User: Which surface of the target does this nanobody cover? The target is an NADPH-dependent FMN reductase from Methanoplanus.

Target sequence: MKVTGFVGSPRKNGNTAALVFKVLEGAEKAGAETELVYLCDYDFKDCQGCMHCKSSDSCRLEDGMQELYDKIRFSDAIVFGTPVYFSQMSGLMKNFIDRMYALIDREYNSRIDAGIKYSVVMTQGNPNRAAFRDITKTFDFAMHFFEGVNSGWVVAGGLAKPKDVLEQEDILDEAFETGIKLAGQNNSEETGI

Starting nanobody: QVKLEESGGGSVQAGGSLRLSCAASGHIYSDGIMGWFRQVPGKEREGVARIHLLLGVTWYADSVRDRFTISQDNAKNTVYLQMNSLKLEDTAIYYCTLNQSGIIGGEEAWKVWGQGTQVTVSS

Folding the sequences together gives this model.
Amino acid sequence: MKVTGFVGSPRKNGNTAALVFKVLEGAEKAGAETELVYLCDYDFKDCQGCMHCKSSDSCRLEDGMQELYDKIRFSDAIVFGTPVYFSQMSGLMKNFIDRMYALIDREYNSRIDAGIKYSVVMTQGNPNRAAFRDITKTFDFAMHFFEGVNSGWVVAGGLAKPKDVLEQEDILDEAFETGIKLAGQNNSEETGI
Amino acid sequence: QVKLEESGGGSVQAGGSLRLSCAASGHIYSDGIMGWFRQVPGKEREGVARIHLLLGVTWYADSVRDRFTISQDNAKNTVYLQMNSLKLEDTAIYYCTLNQSGIIGGEEAWKVWGQGTQVTVSS
């Protein structure tokens, strides 16, 4: 089983990456192979709206997203990690989500295995963890096209500086447990049953 | 070529403390993971603690949680394992290890190992 975390923050040593990595540690505890992927390491354009992916089998843009499509295809579960920028997910994460439209064919069927599990990690300055909850609905709507299974989300608030999340032990524990649940579809009976 | 140098092992009475050090030299990625495994003769190695060098995220085995603390000095490419409230079952050879693959799971994750340092806890 493979779990891939996609970090939509340009700050590779920041709170989003740390929290996503903690989710991946939980998944590893449950027996998954994990990978942390920084979207900012890939040079890829916005979706061009050309609809080429609906008349053929793939996106026509020859950029860094082609490698990211492979990482999605070979994952059994994924973690989306984004800071809250200006009350929304980051532009980098949104760009990534937009390009996933190429994974849906012209009849709106998934080009990846149905029922992929996912989790959402959000980091924000606002201490009210519910302030931007509606962002998770955007992920849920997009993942609906892949019959995706939401395995939870983790929101860390009150963050000002890189690595502030490391001081929030309760949130780190929540992230770790989310990772266990994300990877543990076969393990639920072993951990309590 | 990466080399790991361990120090700080030895003998101590139960309830005592030891501090292990592991200095890494060579081509070290800033986003690598360093950690400690231990092995009792005749048993498989078990993970003890690890730290992500860039992110500072730590992990501990349940058997050592709250007694052991891993920390780093990035300027020296060195990690430390502070072992407090030592128990007889902590007696083992402790190995420092480095993972620069970015993959945590599987046998291939940990390819660089120190020579090991003996920790012996007596009553």
């Amino acid at each position: 089983m493979k779990v891939t975390g996609f970090v939509g923050s340009p700050r590779k040593n920041g709170n989003t990456a740390a929290l996503v990595f903690k989710v991946l540690e939980g998944a590893e505890k449950a027996g998954a192979e994990t990978e942390l992927v920084y979207l900012c390491d890939y040079d890829f354009k916005d979706c061009q709206g050309c609809m080429h992916c609906k008349s053929s089998d793939s996106c026509r843009l020859e950029d860094g997203m082609q490698e990211l499509y492979d990482k999605i295809r070979f994952s059994d579960a994924i973690v989306f990690g984004t800071p809250v920028y200006f009350s929304q997910m980051s532009g980098l994460m949104k760009n990534f989500i937009d390009r996933m439209y190429a994974l849906i064919d012209r009849e709106y069927n998934s080009r990846i295995d149905a029922g992929i599990k996912y989790s959402v990690v959000m980091t924000q300055g606002n201490p009210n963890r519910a302030a931007f909850r509606d962002i998770t609905k955007t992920f849920d709507f997009a993942m609906h096209f892949f019959e995706g299974v939401n395995s939870g989300w983790v929101v860390a608030g009150g963050l000002a500086k890189p690595k502030d999340v490391l001081e929030q032990e309760d949130i780190l524990d929540e992230a770790f447990e989310t990772g266990i649940k994300l990877a543990g579809q076969n393990n639920s009976e072993e951990t309590g049953i | 070529q990466v080399k790991l140098e361990e120090s700080g092992g030895g003998s101590v009475q139960a309830g005592g403390s030891l501090r292990l050090s592991c200095a890494a030299s060579g081509h070290i990625y800033s986003d690598g993971i360093m950690g400690w495994f231990r092995q009792v003769p005749g048993k498989e190695r078990e993970g003890v603690a690890r730290i992500h060098l860039l992110l500072g995220v730590t992990w501990y085995a349940d058997s050592v949680r709250d007694r052991f603390t891993i920390s780093q000095d990035n300027a020296k490419n060195t990690v430390y394992l502070q072992m407090n409230s030592l128990k007889l079952e902590d007696t083992a050879i402790y190995y420092c290890t480095l993972n620069q693959s970015g993959i945590i799971g599987g046998e291939e994750a940990w390819k660089v190992w120190g020579q090991g340092t003996q920790v012996t806890v007596s009553s």

Expert: It covers a helical face, a neighboring strand and nearby loops. With each chain numbered sequentially, not by an antibody scheme, the target's helix presents A17, A18, F21, K22, E25 and E28, and its strand includes E33 through L36. All structures and binding effects described here are computed, not measured.

User: What happens with W to Y at position 59?

Expert: In CDR2, W59 only grazes the target's E25 and F176. The edit is predicted to stabilize the complex and enters the parent sequence. Tyrosine rests against F176, perhaps because its smaller ring fits more easily.

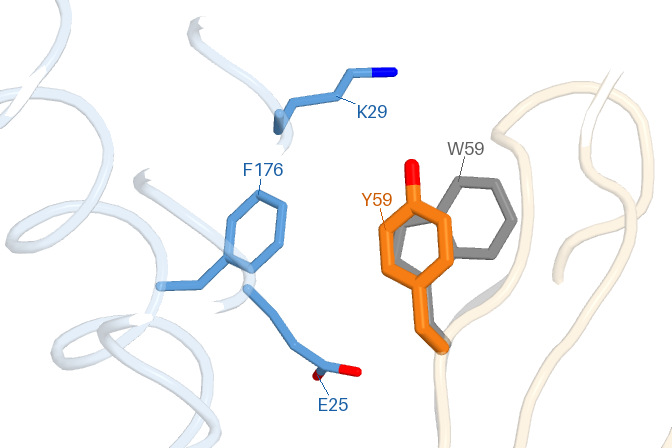
W to Y at position 59 near target E25, K29 and F176, with the old side chain gray, the new one orange and target residues blue. In every panel, a dashed line is a polar contact in that particular model; the text goes by what most predictions agree on, which may be fewer bonds.

User: And L to I at position 55?

Expert: This CDR2 leucine lies against the target's N13, A17, A18 and F21. Computed binding goes down sharply, and no reliable binding arrangement emerges. Isoleucine branches closer to the backbone, which may not suit this spot.

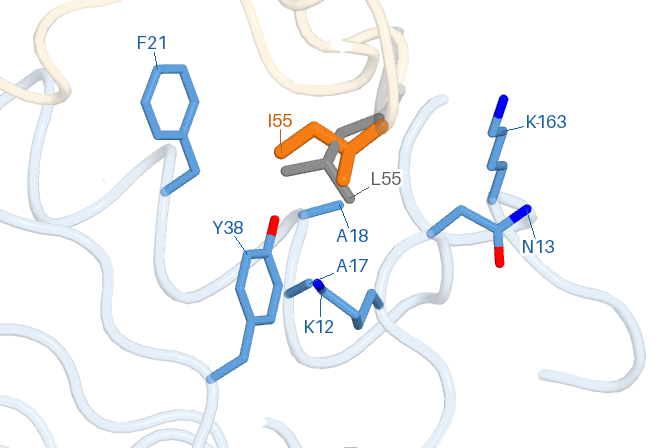
L to I at position 55, with target N13, A17, A18 and F21.

User: What about L to F at position 55?

Expert: This replaces the same leucine on the same patch. The variant is expected to be a much weaker binder, again without a dependable placement. Both replacements are hydrophobic, so shape probably matters here.

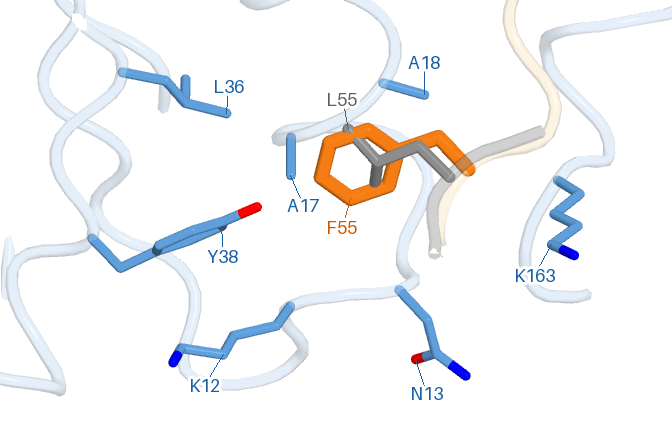
L to F at position 55, with target N13, A17, A18 and Y38.

User: How does L to Y at position 54 fare?

Expert: L54, in CDR2, touches the target's K12 and N13, and its backbone hydrogen-bonds to K163. Tyrosine comes out behind in the prediction. Those contacts persist, but in CDR3, I103 loses target E33 and I104 loses its backbone pairing with target T34. The ring may shift the whole binder.

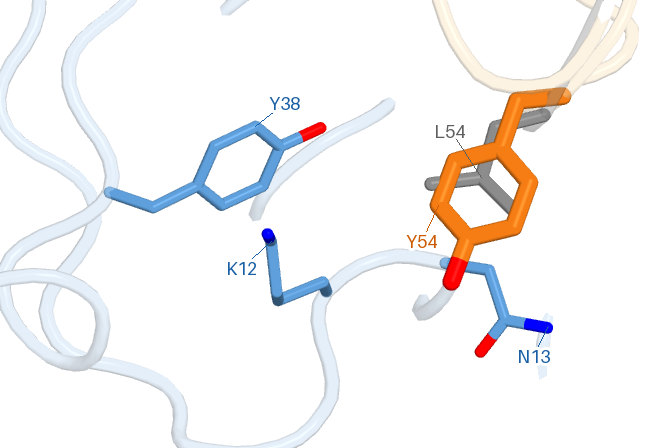
L to Y at position 54, with target K12, N13 and Y38.

User: And L to W at position 54?

Expert: Replacing that leucine beside target K12 and N13 is predicted to destabilize the complex greatly. Local contacts again survive while the same CDR3 contacts disappear, suggesting that extra bulk costs grip elsewhere.

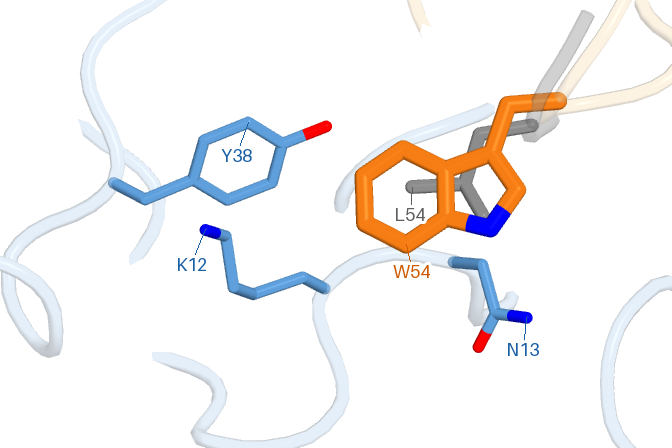
L to W at position 54, with target K12, N13 and Y38.

User: Suppose we combine L to Y at position 54, Y to E at position 59 and I to Y at position 103.

Expert: The old residues touch the target at K12, N13 and K163, at F176, and at E33, respectively. The combination is expected to reduce affinity severely, and the model cannot place the binder with confidence. Y54 is unfavorable alone, but the other edits' shares are unknown.

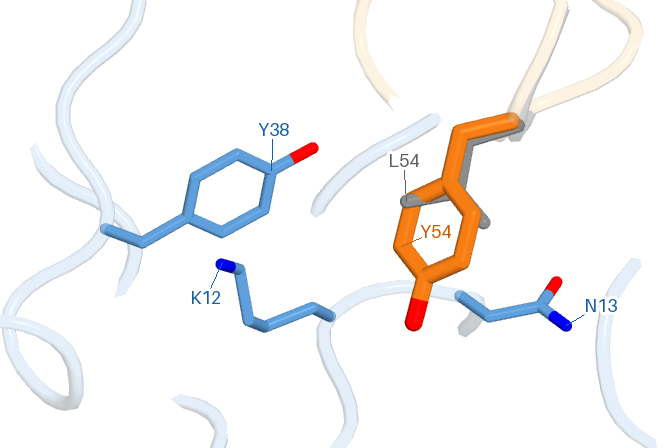
L to Y at position 54, with target K12, N13 and Y38.

User: What does G to A at position 102 do?

Expert: This CDR3 glycine skims the target's T34, E35 and L36. Computed binding is about unchanged, so the parent sequence stays. Alanine meets E35, while binder Y59 gains a hydrogen bond to target K29 and I104 reaches target L24. Added contacts need not bring a predicted gain.

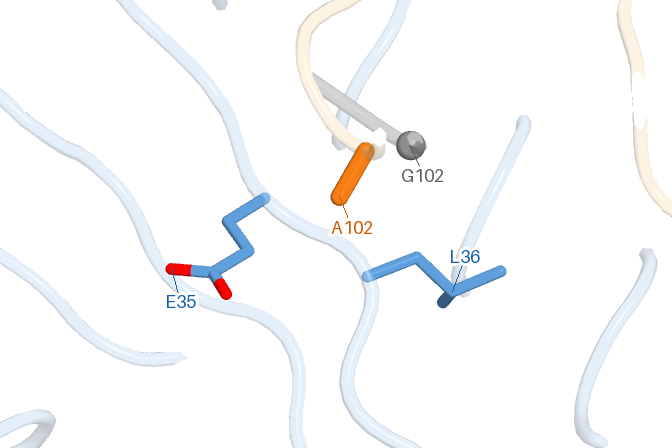
G to A at position 102, with target E35 and L36.

User: And L to G at position 54?

Expert: This removes the side chain touching target K12 and N13. The variant comes out level in the prediction and is not kept. The backbone bond to target K163 remains, so the side chain seems dispensable, though large rings are poorly tolerated.

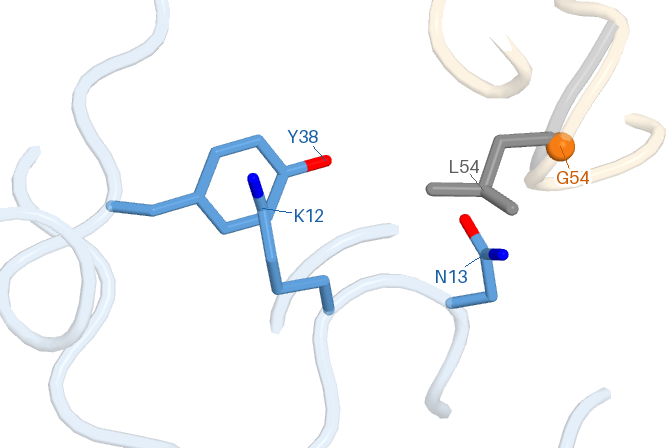
L to G at position 54, with target K12, N13 and Y38.

User: How about R to K at position 50?

Expert: R50, in CDR2, forms salt bridges with the target's E25 and E28. Computed binding falls steeply, leaving no trustworthy arrangement. Lysine keeps the charge, but probably cannot span the glutamates as arginine's longer, forked side chain does.

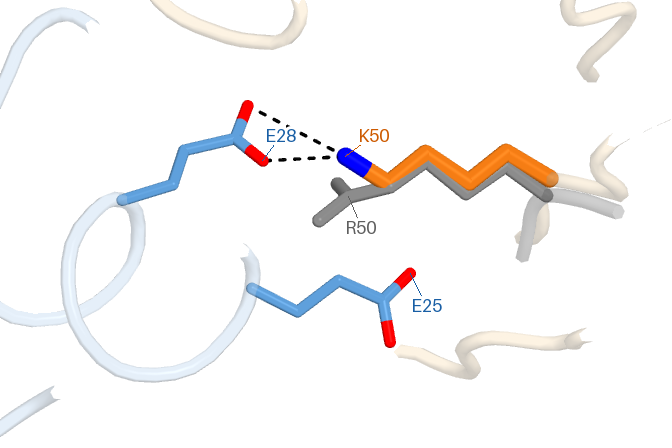
R to K at position 50, with target E25 and E28.

User: What follows from G to N at position 105?

Expert: G105, in CDR3, brushes the target's E28, A32 and E33. The edit is expected to reduce affinity. Asparagine contacts E28 and hydrogen-bonds to the A32 backbone, but binder I103 loses E33 and I104 loses its backbone pairing with target T34. A side chain here may displace the loop.

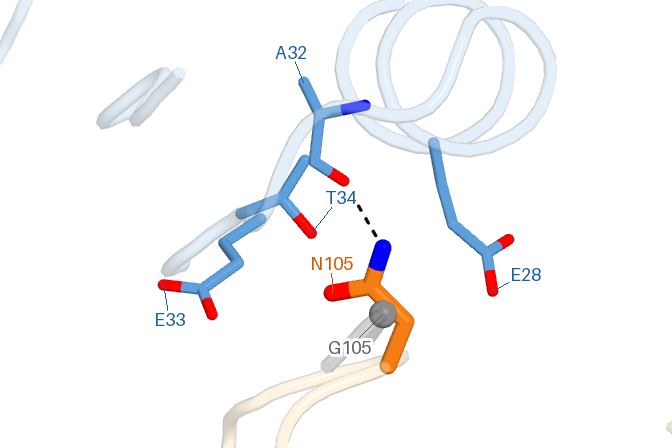
G to N at position 105, with target E28, A32, E33 and T34.

User: And I to L at position 104?

Expert: I104 sits against the target's F21 and E28 and hydrogen-bonds through its backbone to T34. Leucine comes out far ahead in the prediction and joins the parent sequence. It retains F21 and the backbone pairing with T34. No new contact explains the gain, though its branching may fit better.

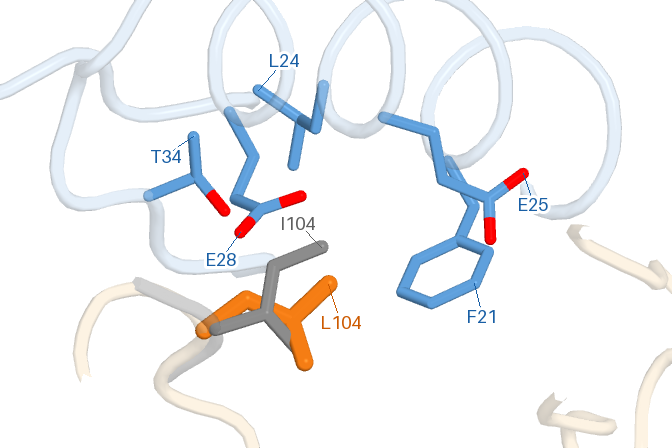
I to L at position 104, with target F21, L24, E25, E28 and T34.

User: What about L to D at position 104?

Expert: The leucine touches target F21 and pairs with T34. Aspartate is predicted to destabilize the complex severely, with no convincing placement. A negative charge likely suits neither the aromatic ring nor the nearby target E28.

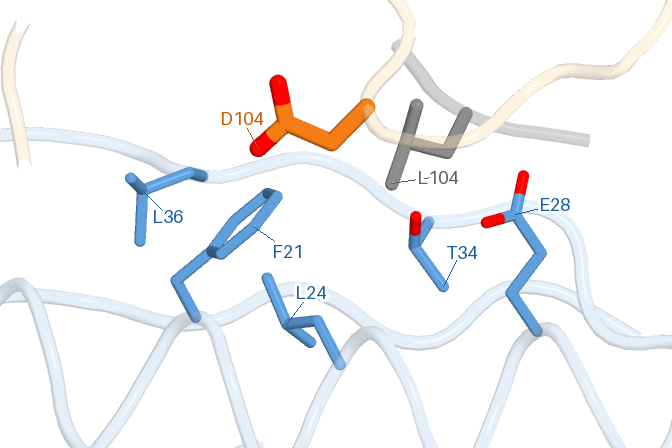
L to D at position 104, with target F21, L24, E28, T34 and L36.

User: And Y to K at position 29?

Expert: The binder's Y29, in CDR1, has no lasting contact with the target. Computed binding holds steady, and the edit is not kept. Lysine makes no lasting contact either, which probably explains the indifference.

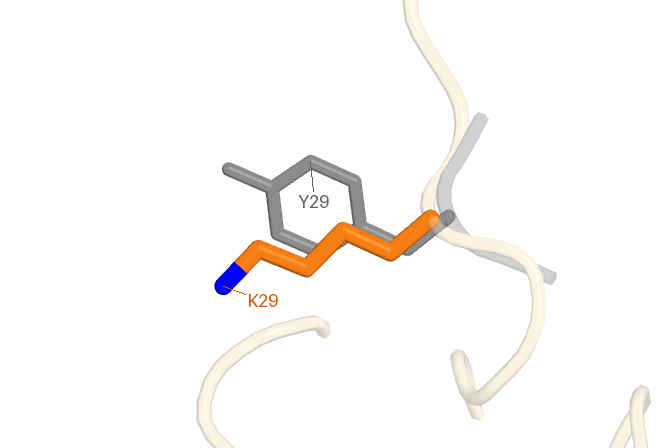
Y to K at position 29, with no target residue close enough to draw.

User: Take T to W at position 58, I to Q at position 103 and L to N at position 104 together.

Expert: T58's backbone bonds to target K22, I103 touches target E33 and E35, and L104 meets target F21 and T34. This variant is expected to be a weaker binder. W58 keeps K22 and reaches target L172. Q103 touches E35 and target L36, bonding to the latter's backbone. N104 touches F21 and target E28 but lacks the T34 pairing. Elsewhere, binder G105 gains a bond to E28, while I33 loses F21 and L54 loses target K12. Poorer coverage of F21 may contribute, but no edit is isolated.

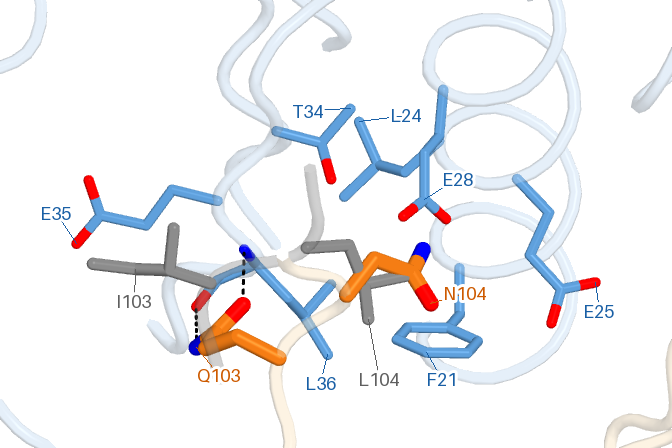
L to N at position 104 and I to Q at position 103, with target F21, E28, T34, E35 and L36.

User: How does H to L at position 52 do?

Expert: H52, in CDR2, leans on the target's F21. Computed binding drops heavily, and the binder's placement becomes uncertain. Histidine's flat, polar ring may provide a fit that leucine cannot.

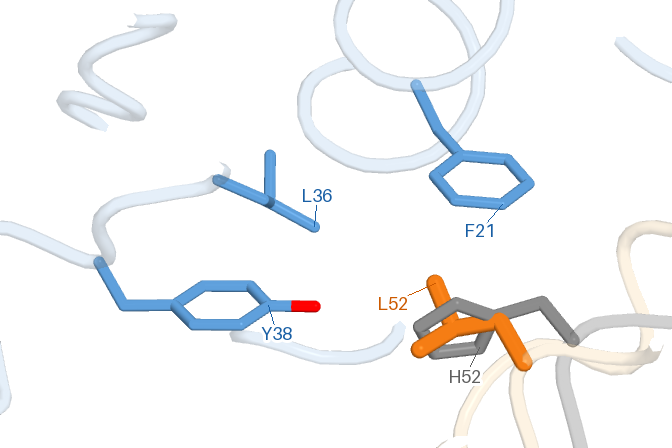
H to L at position 52, with target F21, L36 and Y38.

User: And I to L at position 103?

Expert: I103 lies along the target's E33 and E35. Leucine comes out behind in the prediction. It keeps only E35, and although binder L104 gains target E25, framework D62 loses a salt bridge with target K29. Isoleucine's preference for an extended backbone may help beside this strand.

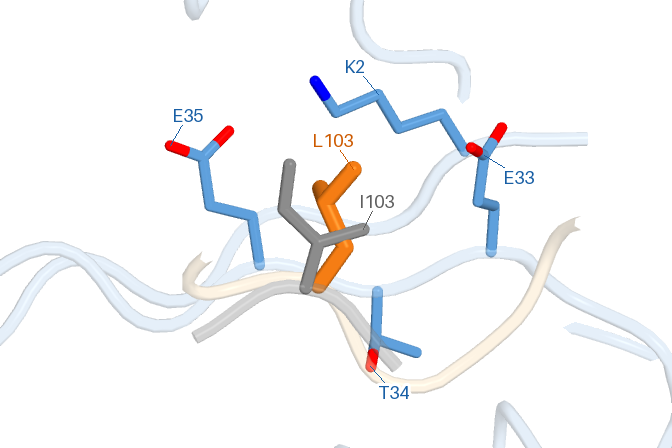
I to L at position 103, with target E33, T34 and E35.

User: What about combining Y to K at position 29, G to N at position 102 and G to N at position 106?

Expert: Binder Y29 and G106 have no stable target contacts, and G102 only skims target T34 through L36. The combination is expected to enhance affinity and becomes the parent sequence. N102 rests on L36 and pairs with its backbone, while N106 touches and hydrogen-bonds to target E33. Binder Y59 also gains target E25, and G105's backbone bonds to target E28. The lysine still makes no steady contact and is neutral alone, so the asparagines probably supply the gain, in unknown shares.

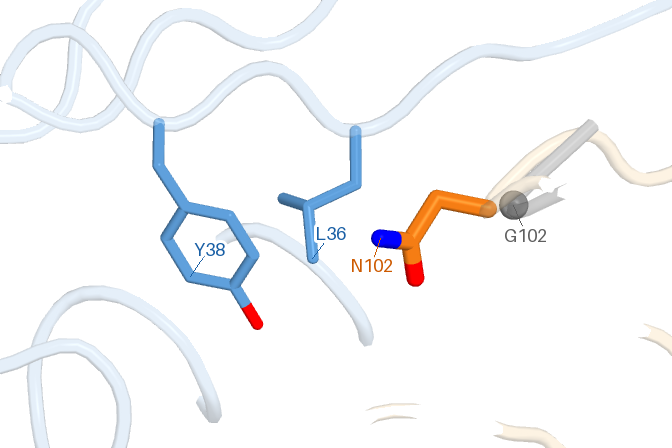
G to N at position 102, with target L36 and Y38.

User: And Y to R at position 59?

Expert: Y59 now touches the target's E25 and F176. Computed binding barely moves, so tyrosine stays. Arginine keeps these contacts but approaches the target's positive K29, which may offset any attraction to E25.

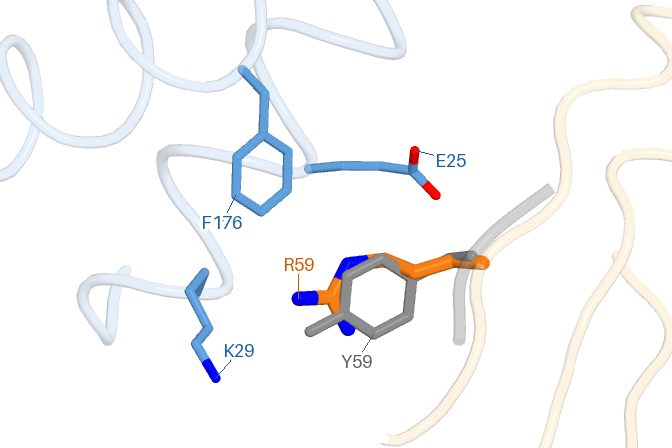
Y to R at position 59, with target E25, K29 and F176.

User: Which design is best overall, and what does this target want?

Expert: The parent sequence from round 17 comes out far ahead of the start in the prediction, with a confidently modelled interface. It carries K29, Y59, N102, L104 and N106.

Final nanobody: QVKLEESGGGSVQAGGSLRLSCAASGHIKSDGIMGWFRQVPGKEREGVARIHLLLGVTYYADSVRDRFTISQDNAKNTVYLQMNSLKLEDTAIYYCTLNQSNILGNEEAWKVWGQGTQVTVSS

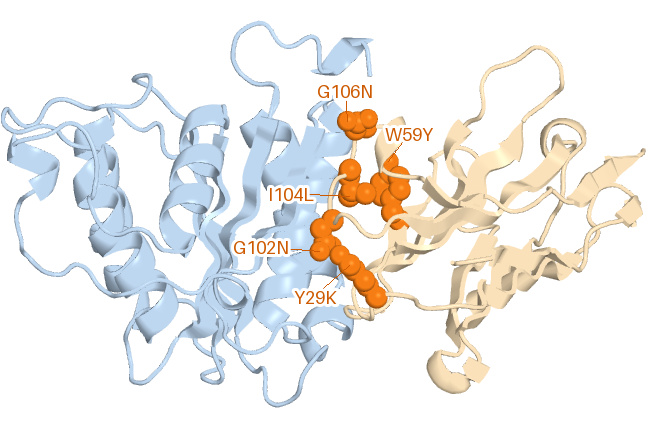
The final complex, with the target pale blue, the binder pale orange and side chains that differ from the start as orange spheres.

The predictions favor a close fit around target F21, supplied by binder I33, H52, L55, V57 and L104. They prefer histidine at 52, leucine at 55 and 104, and arginine at 50 for target E25 and E28. Tyrosine or arginine at 59 suits target F176. Along the target's strand, they favor isoleucine at 103, glycine at 105 and, tested together, asparagines at 102 and 106, with backbone pairing to T34 and L36.

They disfavor large rings at binder position 54, negative charge at 104 and edits that loosen CDR3 from the strand. Even conservative swaps at 50 and 55 carry a large predicted cost, so side-chain shape appears to matter as much as charge or hydrophobicity.